User: A proline sits at the start of a helix in this site, beside a patch of leucines and methionines. The target is an acriflavin resistance protein from Myxococcota, possibly a single domain, and the binder is an 83-residue minibinder.

Target: MWNLLGLRVGVPIDALRWLLERVAKSGKVKDPVLTEVPPGIRITATVDLMKTPVRASAVVYIDRMVLTPAQLRIETRLEEIWMEVQGEVQSPVAALIKSGALDLSKPGNLAKYMPLPPTVVEARENRIVVDLMKDPKIADNPMVQRILPLVTPVVTAYGLETDDDHLEVMFRPLPEGLRPAASAIRRHLVRPGIQRIRALLPG

Starting binder: DVRRSRRDRRDRRILRDFRRAVAEARRRRGGSGRSREEIQFLIFFLYIYIEYLRKNDPDDPSARAVIRELERLLPEAERLLRA

How should I read the results?

Advisor: All structures and outcomes here are computed, and none is confirmed by experiment. Each design is compared with the working design, the best so far, and every substitution is in the binder.

User: What does F18R/Y52E do?

Advisor: It is predicted to be severely damaging, leaving no reliable binding mode. Originally, Phe18 in the binder's first helix rests against target Pro92, and Tyr52 in the second against target Ala101. Charged side chains probably suit these nonpolar partners poorly, though either substitution could be responsible.

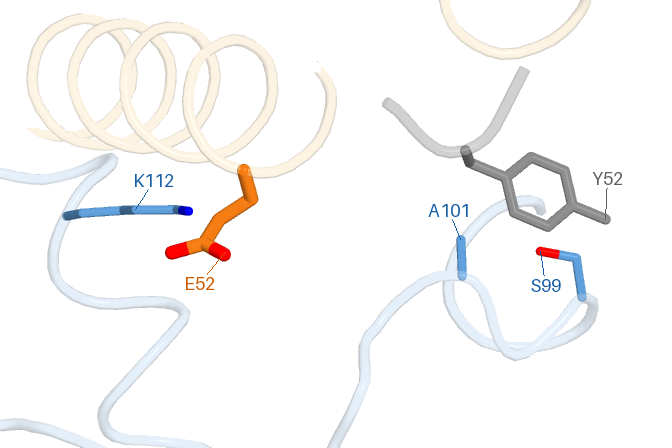
Y52E laid onto the earlier design's pose near target Ser99, Ala101 and Lys112, with the old side chain gray, the new one orange and target residues blue. Only one of the repeated predictions is pictured each time, with dashes for its possible hydrogen bonds; only those that persist from model to model count as bonds in the text.

User: And D17E/Y49F?

Advisor: It ranks higher and becomes the working design. Binder Asp17 touches only target Pro92, while the longer Glu17 also reaches Gln90 and Ser91. Phe49 keeps the tyrosine's contact with target Leu96, which binder Ile14 and Phe18 now meet too. Extra reach or the missing hydroxyl could explain the gain.

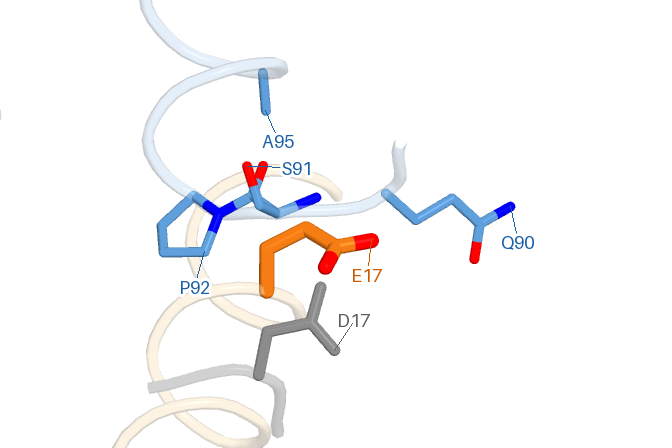
D17E with target Gln90, Ser91, Pro92 and Ala95.

User: What about F18V?

Advisor: Computed binding drops sharply, and the binder's placement becomes uncertain. Its Phe18 spans target Pro92 and Leu96. Valine is also hydrophobic, but probably too short to cover both.

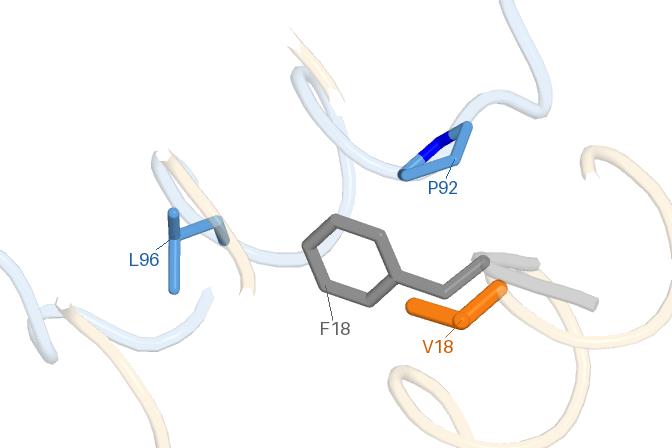
F18V with target Pro92 and Leu96.

User: How does F49L fare?

Advisor: It ranks far lower, with no dependable docking arrangement. Binder Phe49 lies against target Leu96, and leucine may lack the broad, flat surface this spot needs.

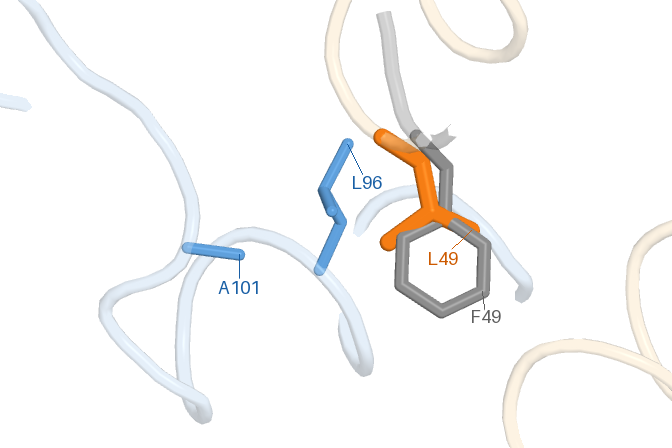
F49L with target Leu96 and Ala101.

User: What happens with F41Y/F45H?

Advisor: The pair is predicted to be highly damaging, and no trustworthy complex emerges. In the second helix, Phe41 contacts target Leu49, Met50 and Met114, while Phe45 contacts Val93, Leu96 and Leu102. Burying polar groups there is probably costly, but the two effects cannot be separated.

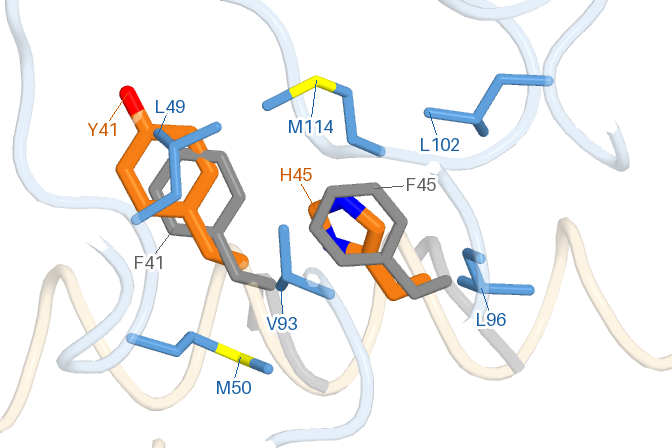
F41Y/F45H with target Leu49, Met50, Val93, Leu96, Leu102 and Met114.

User: And Y47W/Y52V?

Advisor: Computed binding goes down. Trp47 still meets target Tyr113 and Val52 still meets Ala101, but binder Phe18 and Phe45 lose target Leu96, and binder Glu38 loses its salt bridge to target Lys51. Either size change might shift the helices.

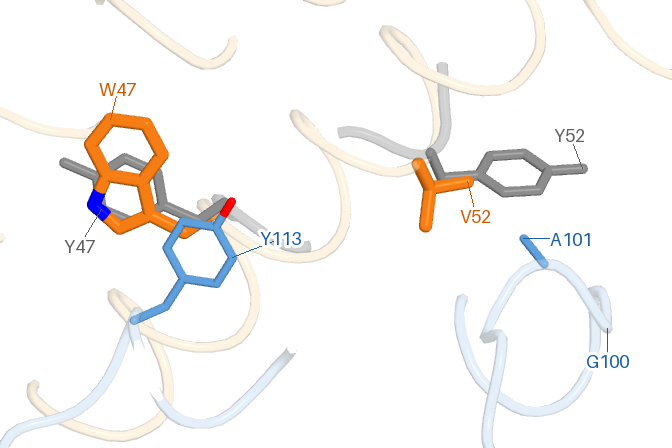
Y47W/Y52V with target Gly100, Ala101 and Tyr113.

User: What does R34K change?

Advisor: It is predicted to be tolerated, with no real gain. Neither side chain at this second-helix position holds a steady contact. Target Lys51 trades its salt bridge with binder Glu38 for one with Glu24.

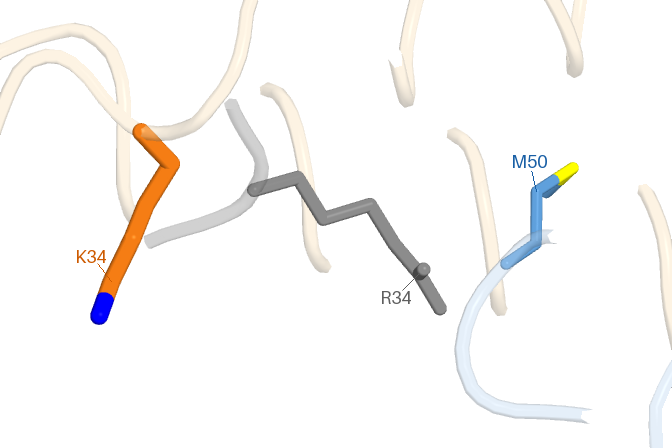
R34K with target Met50.

User: How about Y47H?

Advisor: It is predicted to be advantageous and is carried forward. Binder His47 lies against target Tyr113, as the tyrosine does, and the Glu38 salt bridge to target Lys51 disappears. A smaller ring may fit better, but the contacts do not explain the gain.

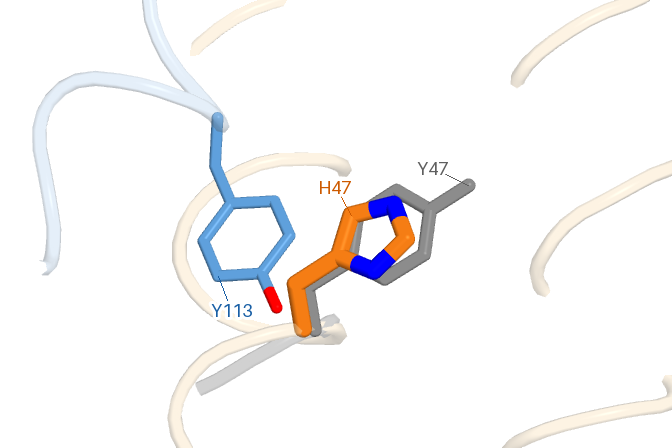
Y47H with target Tyr113.

User: And F18Y?

Advisor: It ranks much lower. Binder Tyr18 keeps target Pro92 but loses Leu96, as does binder Ile14. The added hydroxyl probably fits badly in this nonpolar spot. Together with the valine result, this suggests that both size and polarity matter.

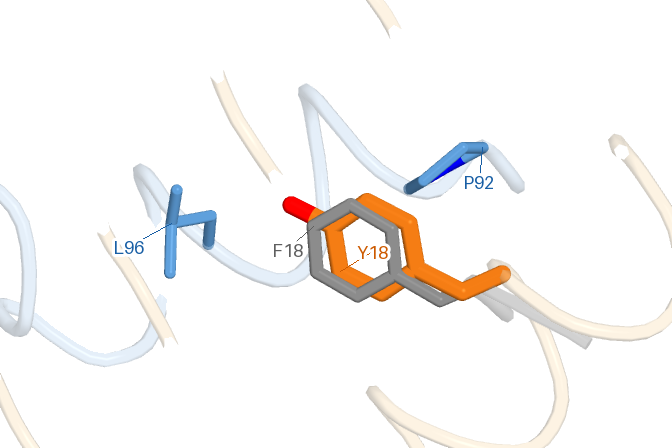
F18Y with target Pro92 and Leu96.

User: What comes of A21W?

Advisor: Computed binding falls. Ala21, in the first helix, touches target Pro92, and tryptophan adds Met50. The bulky ring may crowd a snug fit despite the extra contact.

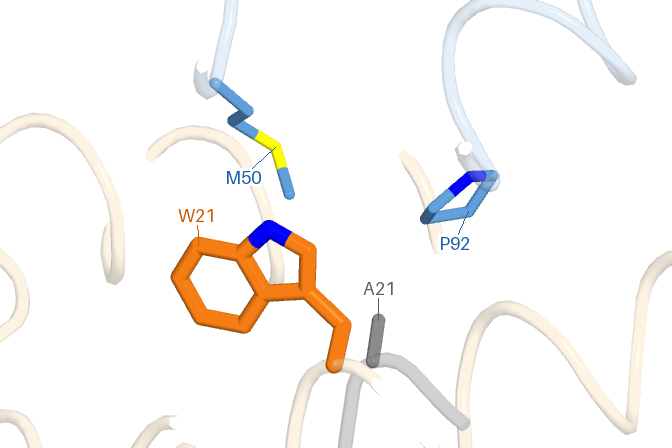
A21W with target Met50 and Pro92.

User: What about R20H/E37D?

Advisor: The ranking hardly moves. Binder Arg20 only grazes target Gln90, and binder Glu37 forms a salt bridge with target Lys28. Neither replacement keeps a steady contact, so these interactions appear dispensable.

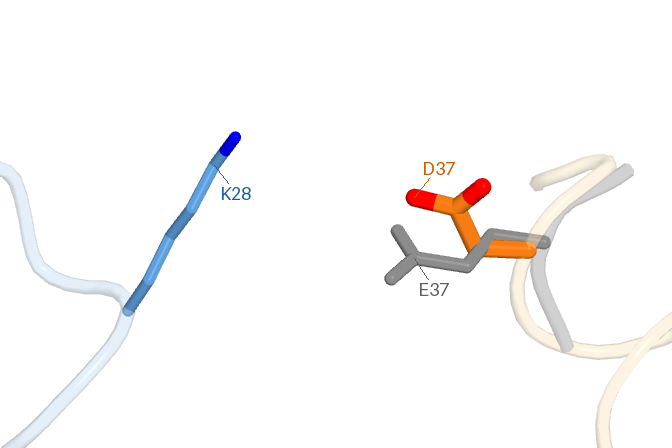
E37D with target Lys28.

User: And R34L?

Advisor: It is predicted to be tolerated, without improvement. Binder Arg34 brushes target Met50, whereas leucine brushes Lys51, whose salt bridge with binder Glu38 returns. This position seems too peripheral for its charge to matter.

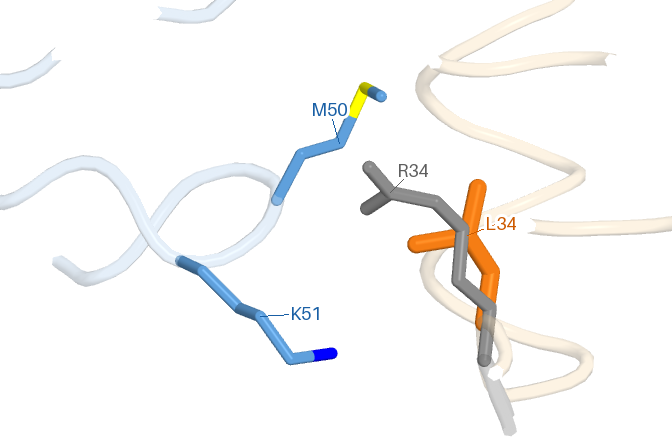
R34L with target Met50 and Lys51.

User: How does E17N do?

Advisor: It ranks lower. Binder Glu17 lies along target Ser91 and Pro92, but asparagine reaches only Pro92, like the original aspartate. Length may matter here, although the charge is also lost and second-helix contacts rearrange.

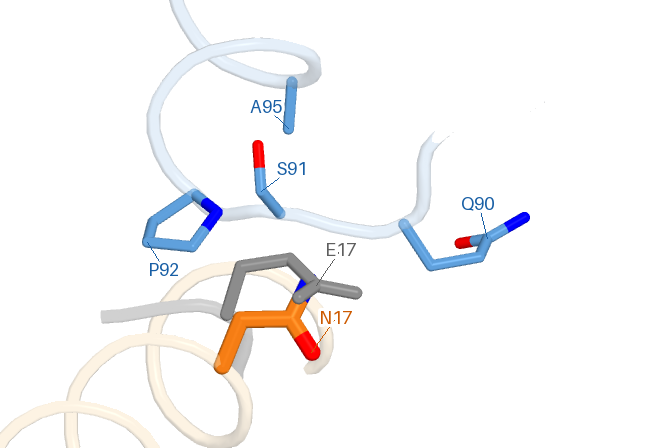
E17N with target Gln90, Ser91, Pro92 and Ala95.

User: What does F49L do now that the binder has His47?

Advisor: It is again predicted to be severely damaging. Binder Phe49 touches target Leu96 and Ala101 here, while leucine keeps only Leu96, and binder Ile14 loses Leu96. The ring apparently bridges a gap that leucine cannot.

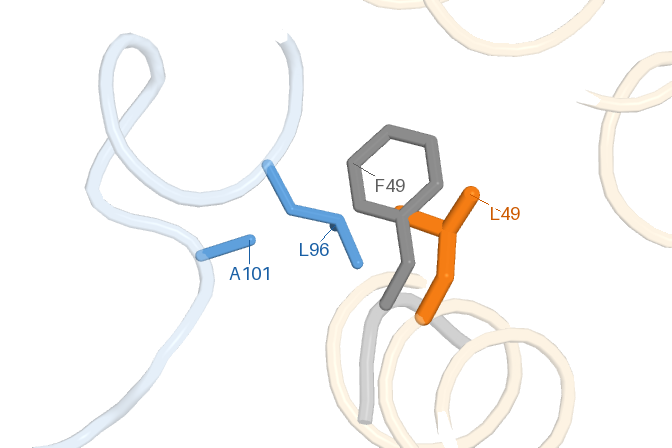
F49L with target Leu96 and Ala101.

User: And R34Y/E38M?

Advisor: Computed binding is about level, so the working design stands. Binder Tyr34 skims target Met50, as arginine does. In the second helix, Met38 keeps glutamate's contact with target Lys51 and adds Met50, while binder Gly33 gains a backbone hydrogen bond to Lys51. These additions bring no net benefit.

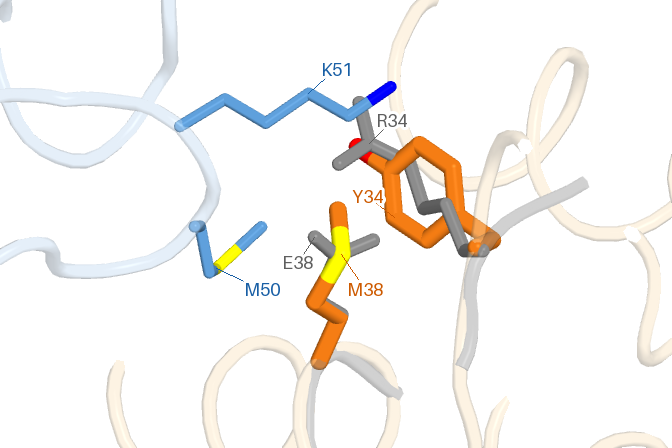
R34Y/E38M with target Met50 and Lys51.

User: What about I14R?

Advisor: It is predicted to be damaging. Ile14, in the first helix, covers target Ala95 and Leu96, but arginine keeps only Ala95. Binder Arg10 and Glu17 also lose target Ser99 and Ser91, respectively. A long, charged chain probably seats this helix less well.

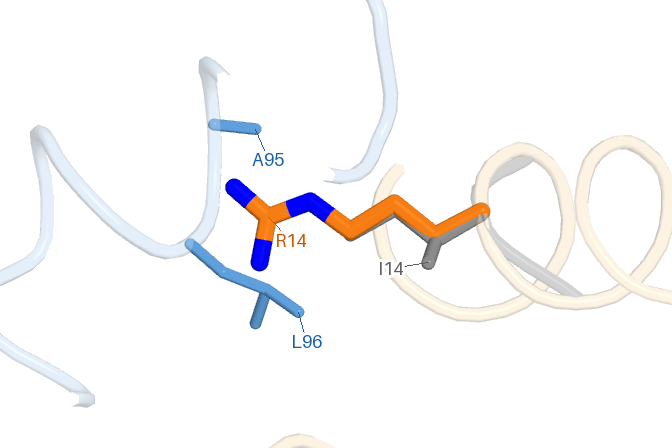
I14R with target Ala95 and Leu96, the old binder laid onto the new pose.

User: How does E38Y fare?

Advisor: Computed binding goes up, and this becomes the working design. Binder Glu38 touches target Lys51, while tyrosine lies against both Met50 and Lys51. Methionine reaches the same pair without a gain, albeit alongside R34Y, so the flat ring may be what helps.

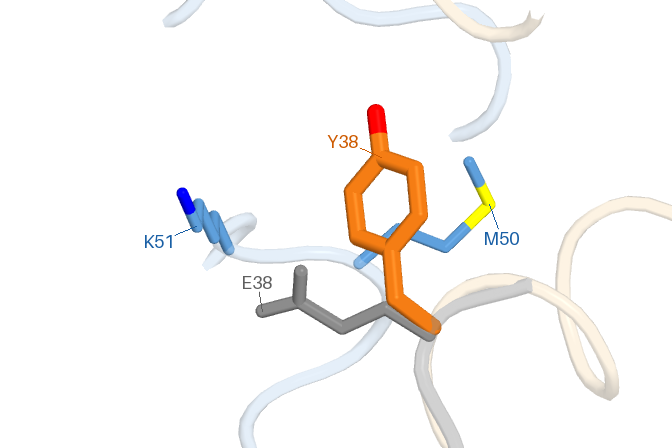
E38Y with target Met50 and Lys51.

User: And R28E?

Advisor: It ranks about the same and is not kept. Arg28, in the binder's first helix, sits near the likewise positive target Lys51. Glutamate removes that pairing but makes no steady contact, suggesting the repulsion costs little.

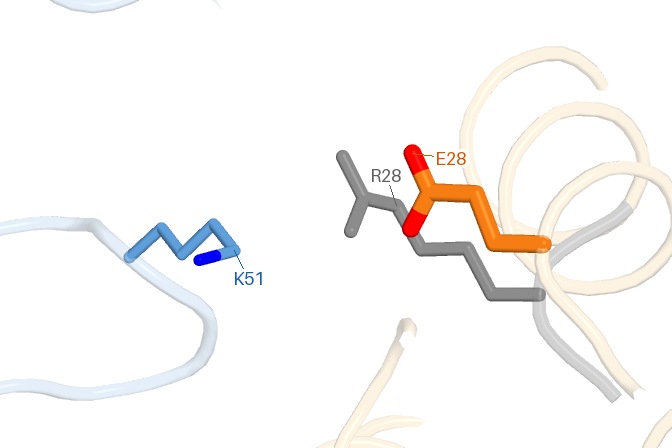
R28E with target Lys51.

User: Which design comes out best overall?

Advisor: The one carrying D17E/E38Y/Y47H/Y49F. It ranks far higher than the start, and its interface is predicted with confidence.

Final binder: DVRRSRRDRRDRRILREFRRAVAEARRRRGGSGRSREYIQFLIFFLHIFIEYLRKNDPDDPSARAVIRELERLLPEAERLLRA

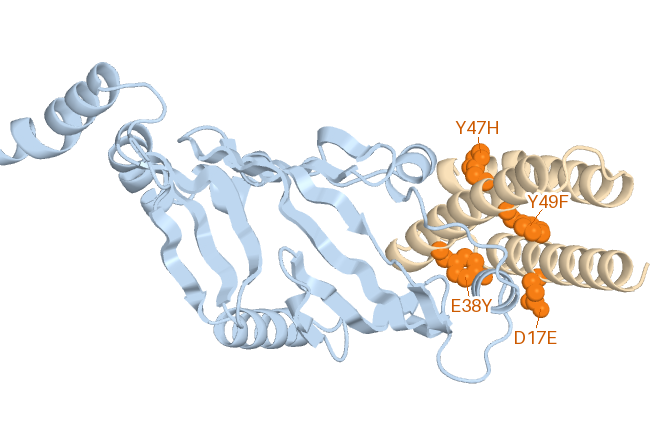
The whole final complex, with the target pale blue, the binder pale orange and side chains that differ from the start shown as orange spheres.

User: What does this target want from a binder?

Advisor: The predictions favor hydrophobic cover over target Pro92, Leu96 and their neighbors. On the binder's first helix, that means Phe18 across both residues, nonpolar Ile14 over Ala95 and Leu96, and small Ala21 beside Pro92, with the long Glu17 reaching Ser91.

On the second helix, they favor Phe49 over target Leu96 and Ala101, and keeping Phe41 and Phe45 in the leucine and methionine patch, though those two are only tested together. Nearby, they prefer binder Tyr38 against target Met50 and Lys51, and the compact His47 against Tyr113. The final model also has binder Glu51 hydrogen bonding to target Tyr113 and binder Lys55 forming a salt bridge with target Asp103, both untested.

The substitutions to avoid are those that shrink binder Phe18 or Phe49, add polarity at 14 or 18, or add bulk at 21. Changes at binder positions 20, 28, 34 and 37 make little predicted difference, so fitting the nonpolar surface appears to matter more than tuning the charges around it.